Antibody replacements against a YCII-related domain protein

The target was a YCII-related domain-containing protein from Enterobacterales.

Target sequence: MLHAITLEYAGTKHELEKYIDAHKKWLAENIKQGRVVFAGPLEDGTGGFILAHGTESAAVVEMLSDDPFVHQGLVRVEIKTIEPAICSGHFYAGWAGEAKSL

Starting antibody Fv, with each chain numbered sequentially: VH: QVQLQQSGPRLVRPSQTLSLTCAISGDSDSKYYDVDSWIRQSPSRGLEWLGRTTFYSSRKNDYAVSVKSRITVNPDTSRNQFTLQLNSVTPEDTALYYCARGLISVKRITPPEYAYWGQGTLVTVSS VL: QSALTQPASVSGSPGQSITISCTGTSSNIGRYNYVNWYQQHPDKAPKVLLYEVSKRPSGVSSRFSGSKSGNTASLTISGLQAEDQADYHCSSFLGLFIWVFGGGTKLTVL

Backbone model:
Amino acid sequence: MLHAITLEYAGTKHELEKYIDAHKKWLAENIKQGRVVFAGPLEDGTGGFILAHGTESAAVVEMLSDDPFVHQGLVRVEIKTIEPAICSGHFYAGWAGEAKSL
Amino acid sequence: QVQLQQSGPRLVRPSQTLSLTCAISGDSDSKYYDVDSWIRQSPSRGLEWLGRTTFYSSRKNDYAVSVKSRITVNPDTSRNQFTLQLNSVTPEDTALYYCARGLISVKRITPPEYAYWGQGTLVTVSS
Amino acid sequence: QSALTQPASVSGSPGQSITISCTGTSSNIGRYNYVNWYQQHPDKAPKVLLYEVSKRPSGVSSRFSGSKSGNTASLTISGLQAEDQADYHCSSFLGLFIWVFGGGTKLTVL
Repeated sequence: MLHAITLEYAGTKHELEKYIDAHKKWLAENIKQGRVVFAGPLEDGTGGFILAHGTESAAVVEMLSDDPFVHQGLVRVEIKTIEPAICSGHFYAGWAGEAKSL
Repeated sequence: QVQLQQSGPRLVRPSQTLSLTCAISGDSDSKYYDVDSWIRQSPSRGLEWLGRTTFYSSRKNDYAVSVKSRITVNPDTSRNQFTLQLNSVTPEDTALYYCARGLISVKRITPPEYAYWGQGTLVTVSS
Repeated sequence: QSALTQPASVSGSPGQSITISCTGTSSNIGRYNYVNWYQQHPDKAPKVLLYEVSKRPSGVSSRFSGSKSGNTASLTISGLQAEDQADYHCSSFLGLFIWVFGGGTKLTVL
């Protein structure tokens, strides 16, 4: 399963700046542990996007509850869970589940 | 349908530890991440949120500042129960204690409202 | 000393509308859109009426509506009925997955 996670900023810029380093450390750890595939800011500056990999939605919720931004109420979180069906041959097979590689 | 059933003593002496248990039964819903909490009610303070735990693997706990130094909430996954321990009680801890379950949607993470409540346990703290 | 201030009691006649206020601060109601309302009948546990300021769970009458402005949230009950006689509690998210409650409001239907 892949989990498309949208973070929408809900705190002030000053509040977000207090926690941005801790948020980045949380992201880096979850990337190293294989729970996060990638993350990046939205181009319009309204928030961020995280692609996570895991079998259970509850595990993703628990991971996100440890995000300093989530814990401090500084973001609104939406999650769409995706069963991969087709993928590029360049997409790492470990994240693709049973998707058909083209 | 989720049901919460409370148990524990109704009289506790000052300076002792108040211990309550909440047993959870019924169907769970995989669309939600469950957050289990203790809330108490007294005539002078109304409802008072005390703290929370979860049954999932990392065991996240948060406590109200007013009781943080004295409270522990523990899950027991093997019995599908969670407990309240409140140390060093005084008569001000006399209240009707509820366990409650809040639901976090796996599609949208928000601080949870409490949809399921136990029956309540009136605990008196006196000599 | 509730973190949120509610009137101790309100009353109304059947068929009328009433509003219950819940006043907090810029650190809770004024900051977050996570305000809940609970109804509690005598000798019963609280039941969710509204969440996220104005959202109703399935099975809750549309006679119950909610709003907020600045540091004050409001519960409005229209078309009062005898079974609406109960205690009403507001709560607000405080951050850190922590909640605070109002002192409660006793509604009497005359």

All structures here were predicted, and every binding outcome was computed from them rather than measured.

The first mutant combined heavy p.Tyr56Phe, heavy p.Ile104Leu and light p.Leu96Asn. Heavy Tyr56 had rested on target Ala58, heavy Ile104 had grazed target Val61, and light Leu96 had met target His71 through packing and a backbone hydrogen bond. The mutant was a far poorer predicted binder than the start and was dropped. It could not be placed reliably on the target, and no single replacement could be blamed.

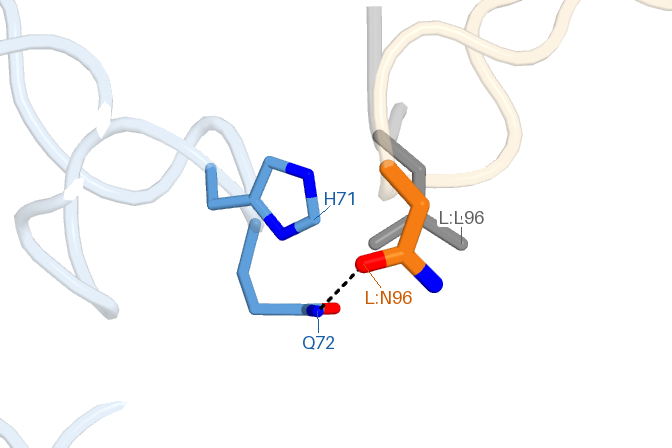
Light p.Leu96Asn is shown near target His71 and Gln72, with the old side chain gray, the new one orange and target residues blue. Throughout, dashed lines are the polar contacts of just the one model drawn; the description keeps to bonds found in a majority of the models.

Heavy p.Val106Pro changed a CDR-H3 valine that lay against target Ser57 and Val61. The replacement was predicted to be very damaging, so the start remained the current lead. No dependable binding arrangement emerged. Proline restricts the backbone and removes its amide hydrogen, which may have distorted the loop.

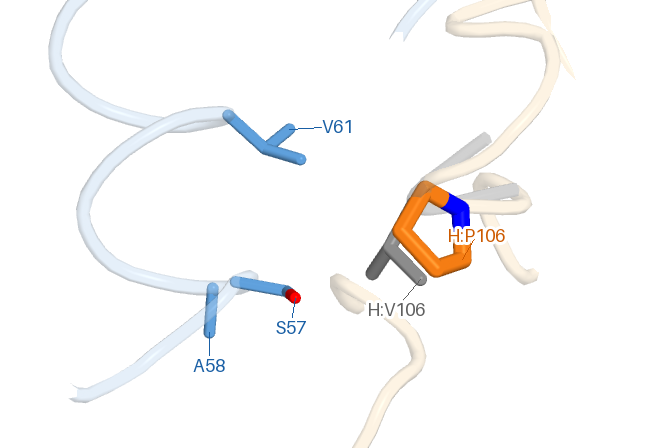
Heavy p.Val106Pro is overlaid on the earlier design's pose beside target Ser57, Ala58 and Val61.

Light p.Gly95Thr added a side chain in CDR-L3, where glycine had only brushed target His71. The modelled interaction got much stronger, and this mutant became the current lead. Threonine settled against target His71, and light Leu96 reached target Ser65. That added packing may have outweighed two losses: the contact of light Phe97 with target His71, and the backbone hydrogen bond from heavy Ile109 to target Val77.

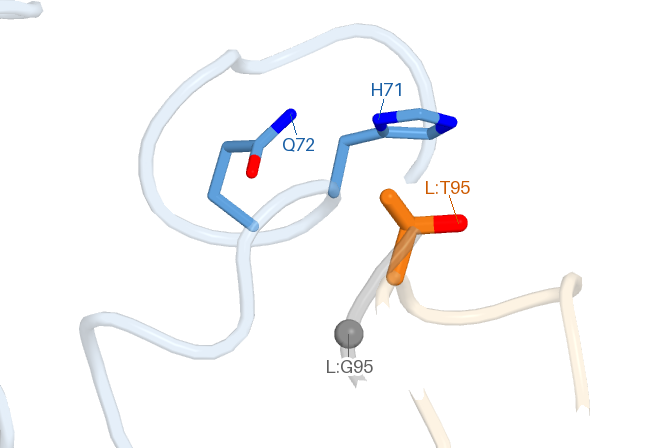
Light p.Gly95Thr is shown with target His71 and Gln72.

The next mutant carried heavy p.Tyr56Ser, p.Lys60Arg and p.Val106Pro. In the current lead, the tyrosine touched target Ala58 and Glu62, the lysine formed a salt bridge with target Asp66, and the valine covered target Ser57 and Val61. Far inferior by the score, the combination was discarded. Serine hydrogen-bonded to target Glu62, and arginine kept the salt bridge while bonding to target His71, but proline only skimmed the surface. Its earlier result made proline a plausible culprit, though the effects were not separated.

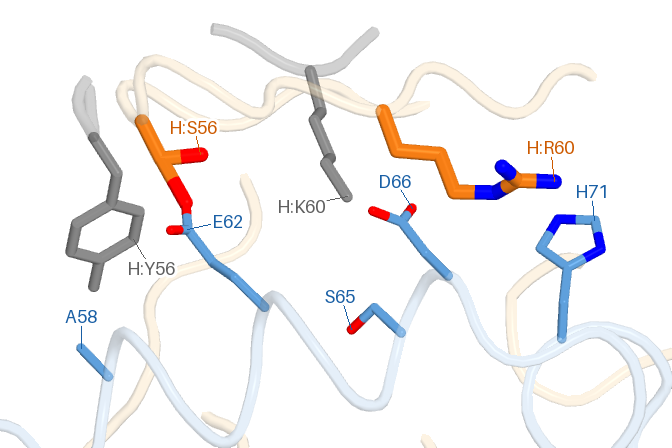
Heavy p.Lys60Arg and p.Tyr56Ser appear with target Ala58, Glu62, Ser65, Asp66 and His71.

Heavy p.Tyr56Leu was then joined by light p.Thr95Val and p.Phe97Gln. The tyrosine had contacted target Ala58 and Glu62, the threonine target His71, and the phenylalanine target Ser65. Together the replacements were predicted to destabilize the complex severely, and none was kept. Removing two aromatic rings may have cost packing, but there was no trustworthy model of the complex to confirm it.

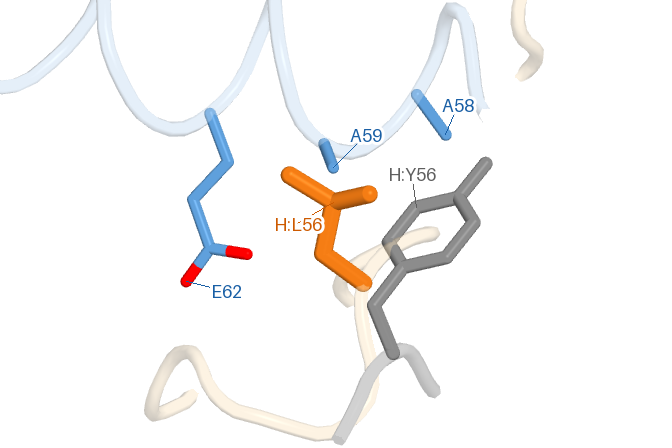
Heavy p.Tyr56Leu is shown near target Ala58, Ala59 and Glu62.

Another mutant combined heavy p.Val106Trp with light p.Leu96His and p.Phe97Tyr. The valine had sat on target Ser57 and Val61, both light residues had touched target Ser65, and the leucine also held target His71. This was a much poorer predicted binder and was set aside. Its position on the target was uncertain, so crowding by tryptophan and added polarity in CDR-L3 remained only possible explanations.

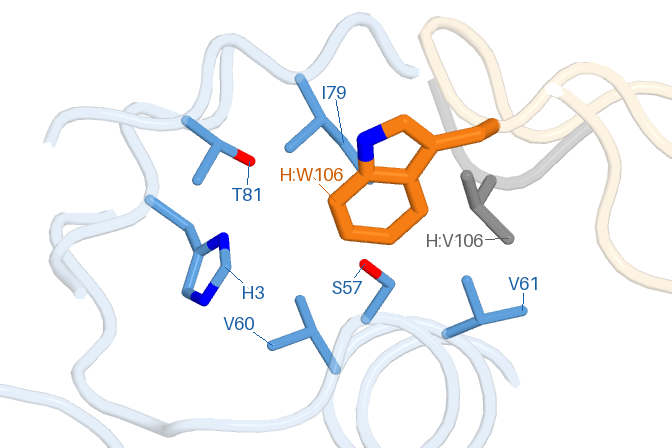
Heavy p.Val106Trp appears among target His3, Ser57, Val60, Val61, Ile79 and Thr81.

Heavy p.Asp34Leu altered a CDR-H1 residue with no lasting target contact. The modelled interaction got weaker, and aspartate stayed. Leucine did not engage the target either. Elsewhere, heavy Arg108 reached target Glu78, while light Tyr32 lost its hydrogen bond to target Gln72 and light Thr95 left target His71, suggesting an indirect shift in how the antibody sat.

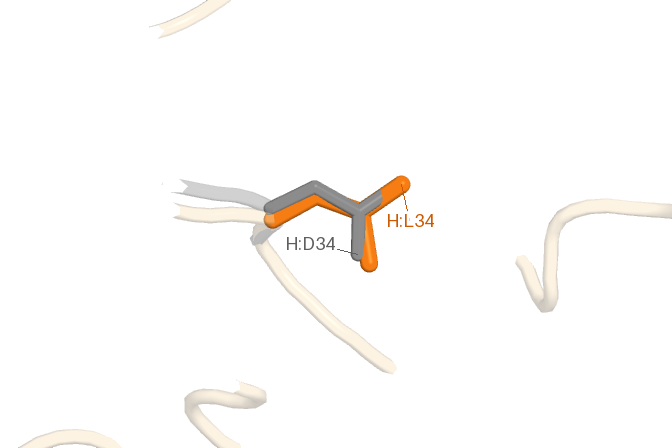
Heavy p.Asp34Leu is shown with no target residue close enough to draw.

Light p.Tyr32Leu, p.Asn33Asp and p.Thr95Gly came next. In CDR-L1, the tyrosine had lain against target Gln72 and Gly73 and bonded to the Gln72 backbone, while the asparagine had no stable contact. The threonine had leaned on target His71. The mutant was superior by the score and became the current lead, carrying all three replacements forward.

Light Leu32 still touched target Gly73, light Asp33 made no regular contact, and the restored glycine barely reached the target. Heavy Tyr33 and Ser58 lost hydrogen bonds to target Glu62. In exchange, heavy Asp62 bonded to target His71, heavy Ile109 regained its backbone bond to target Val77, and light Leu96 met target Val70. The benefit may have come from this wider resettling.

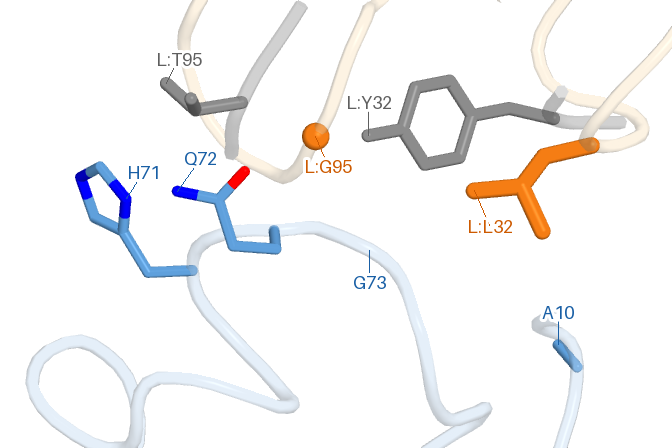
Light p.Tyr32Leu and p.Thr95Gly appear with target Ala10, His71, Gln72 and Gly73.

Heavy p.Asp36Trp replaced another CDR-H1 aspartate that had no consistent contact with the target. It was predicted to be highly damaging and was rejected. Tryptophan gained no contact of its own, and the backbone bond between heavy Ile109 and target Val77 disappeared. The bulky ring may have disturbed the antibody's own loop packing.

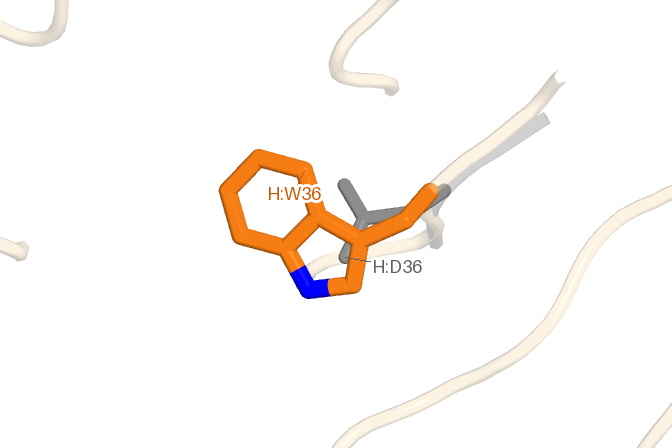
Heavy p.Asp36Trp is shown without target residues, as none lies close enough.

Light p.Gly95Leu enlarged the glycine that skimmed target His71, Gln72 and Gly73. The mutant was inferior by the score, leaving the current lead unchanged. Leucine pressed against target His71 and Gln72, and the hydrogen bonds to target Glu62 returned. However, the recently gained contacts of heavy Asp62, heavy Ile109 and light Leu96 all vanished, so local packing apparently came at the expense of the overall fit.

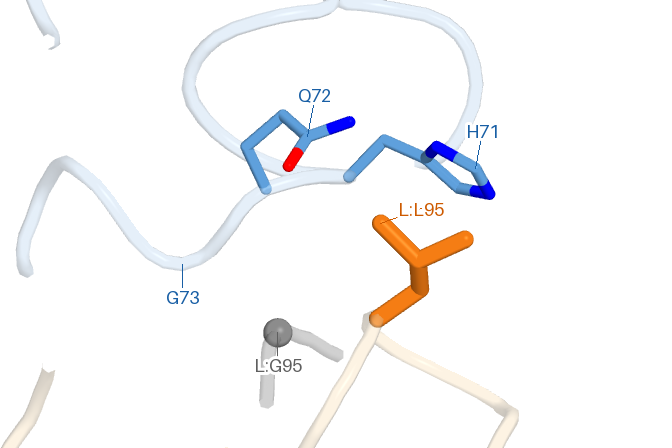
Light p.Gly95Leu is shown beside target His71, Gln72 and Gly73.

Heavy p.Tyr33Asp removed a CDR-H1 ring that spanned Ala58, Val61 and Glu62 on a target helix. The modelled interaction got far weaker, and tyrosine was retained. No reliable placement was found. Aspartate probably both gave up the broad packing surface and brought a negative charge near target Glu62.

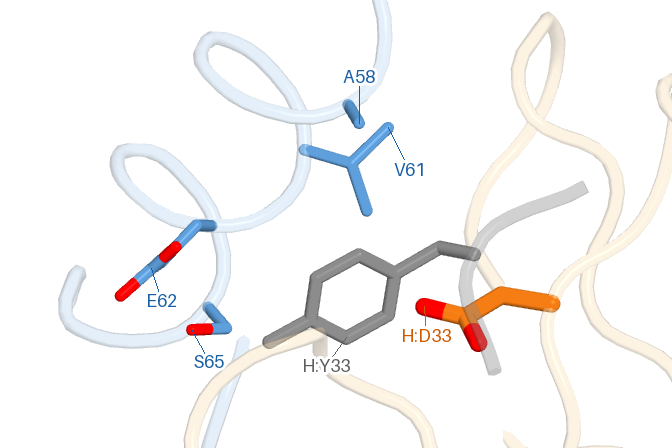
Heavy p.Tyr33Asp appears with target Ala58, Val61, Glu62 and Ser65.

Light p.Gly95Thr was tried again, now alongside light Leu32 and Asp33, with the glycine just grazing target His71, Gln72 and Gly73. It gave a poorer predicted binder, so glycine stayed. Threonine touched target His71 as before, but the mutant lost the same three contacts as with leucine at this position. The value of a side chain here seemed to depend on the neighbouring CDR-L1 loop.

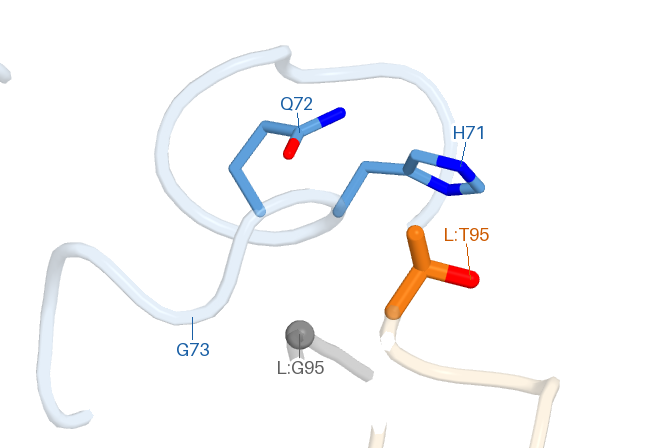
Light p.Gly95Thr is shown near target His71, Gln72 and Gly73.

Heavy p.Arg52Thr shortened a CDR-H2 arginine that had only marginal contact with target His71. It was predicted to destabilize the complex greatly and was not kept. Threonine had no persistent target contact, and heavy Tyr56 left target Ala58, although heavy Arg59 gained a salt bridge to target Asp66. Heavy Arg52 may have helped hold its loop in shape.

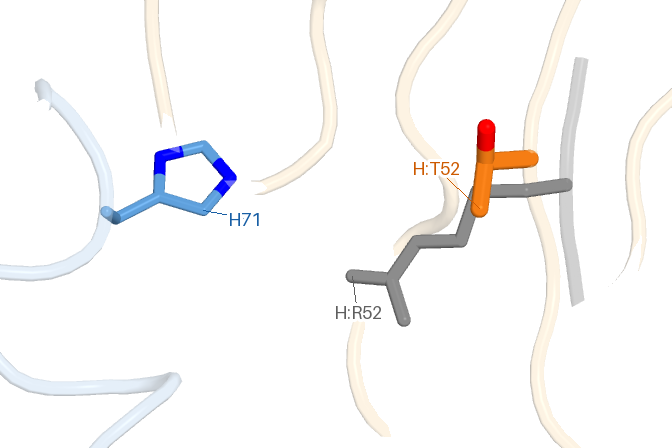
Heavy p.Arg52Thr is shown with target His71.

Heavy p.Tyr56Ile changed the CDR-H2 tyrosine resting on target Ala58. The mutant was far inferior by the score and was dropped. Its binding arrangement was too uncertain for contacts to explain the result, though isoleucine's branching close to the backbone may have suited the loop poorly.

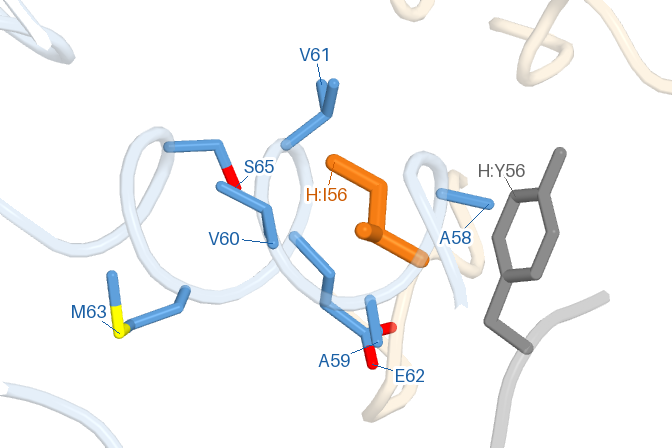
Heavy p.Tyr56Ile is overlaid on the earlier design's pose near target Ala58 through Met63 and Ser65.

Heavy p.Val106Thr was combined with light p.Leu96Pro and p.Phe97Tyr. The valine had contacted target Ser57 and Val61. Both light residues had touched target Ser65 and His71, with leucine also reaching target Val70 and bonding to the His71 backbone. The set was predicted to be very damaging, and the current lead stood. Threonine and tyrosine preserved their predecessors' contacts, but proline kept only the packing on target His71. Its lack of an amide hydrogen could explain the missing backbone bond, although proline was not tested alone here.

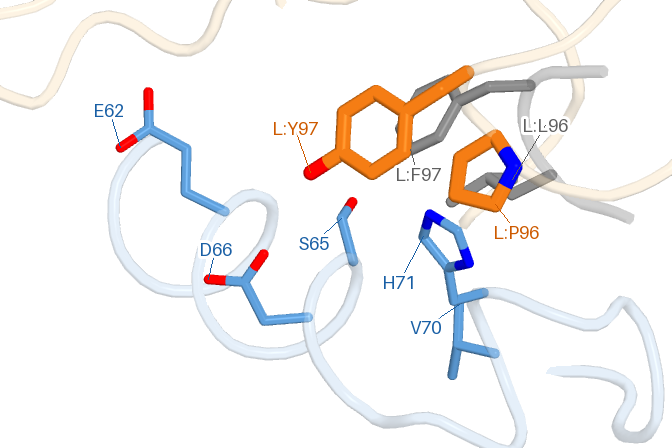
Light p.Leu96Pro and p.Phe97Tyr appear with target Glu62, Ser65, Asp66, Val70 and His71.

Heavy p.Tyr56Ser, by itself, removed the ring lying on target Ala58. The modelled interaction got weaker, so tyrosine remained. Serine hydrogen-bonded to target Glu62, as did heavy Tyr33 and Ser58, while heavy Ile109 lost its bond to target Val77 and light Leu96 left target Val70. The new polar contacts apparently did not make up for these losses.

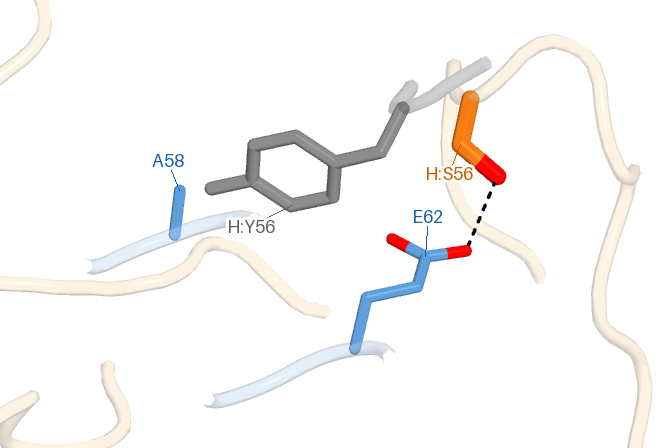
Heavy p.Tyr56Ser is shown beside target Ala58 and Glu62.

Heavy p.Lys107His changed a CDR-H3 residue whose backbone hydrogen-bonded to that of target Ile79. The replacement was predicted to be tolerated, with essentially no change, and the current lead kept lysine. Histidine made the same bond, probably because this main-chain contact depended little on the side chain.

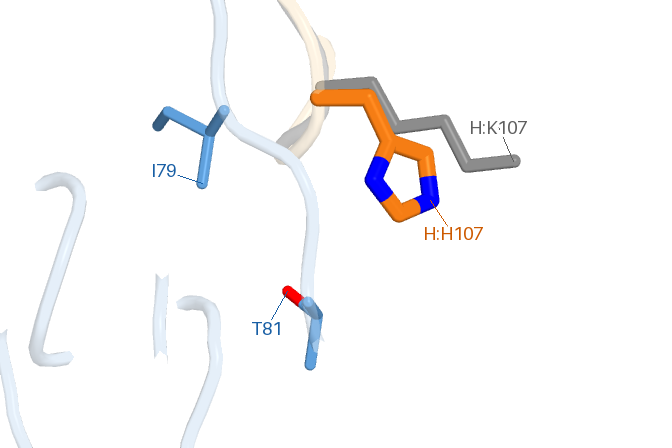
Heavy p.Lys107His is shown near target Ile79 and Thr81.

The best design overall differed from the start only by light p.Tyr32Leu and p.Asn33Asp. It was a far better predicted binder than the start, with a confidently modelled interface.

Final design: VH: QVQLQQSGPRLVRPSQTLSLTCAISGDSDSKYYDVDSWIRQSPSRGLEWLGRTTFYSSRKNDYAVSVKSRITVNPDTSRNQFTLQLNSVTPEDTALYYCARGLISVKRITPPEYAYWGQGTLVTVSS VL: QSALTQPASVSGSPGQSITISCTGTSSNIGRLDYVNWYQQHPDKAPKVLLYEVSKRPSGVSSRFSGSKSGNTASLTISGLQAEDQADYHCSSFLGLFIWVFGGGTKLTVL

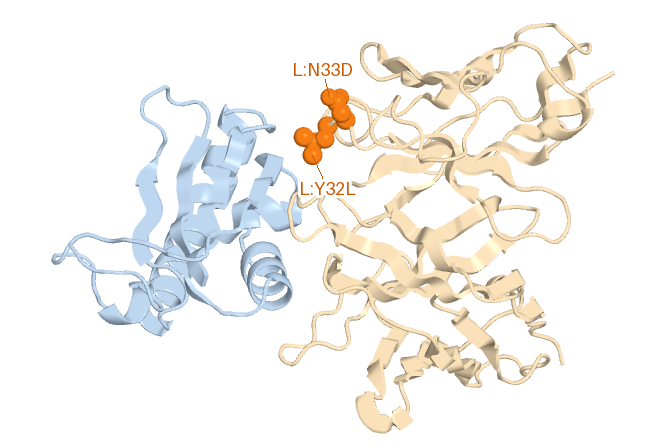
The whole final complex is shown with the target pale blue, the binder pale orange and side chains that differ from the start as orange spheres.

Along the target helix from Ser57 to Asp66, the predictions favored aromatic and nonpolar packing from heavy Tyr33, Tyr56 and Val106, with a positive charge at heavy Lys60 facing target Asp66. On the target strand, heavy Lys107 and Ile109 made backbone bonds to target Ile79 and Val77, and heavy Arg108 lay against target Glu78. Histidine served as well as lysine at heavy position 107. Heavy Ile109, which was never varied, bridged helix and strand with its hydrophobic side chain.

Around target His71, the favored arrangement used hydrophobic light Leu96 and Phe97, a backbone bond from that leucine, and a hydrogen bond from heavy Asp62. Light Arg31 added a salt bridge to target Glu15. Light Leu32 and Asp33, tested only together, did best with glycine at light position 95, whereas threonine was preferred there with the original CDR-L1.

The predictions argued against proline at heavy position 106, against giving up the rings of heavy Tyr33 or Tyr56, and against treating heavy Asp34, Asp36 and Arg52 as free to change because they hardly met the target. They favored an added contact only when the rest of the interface could accommodate it.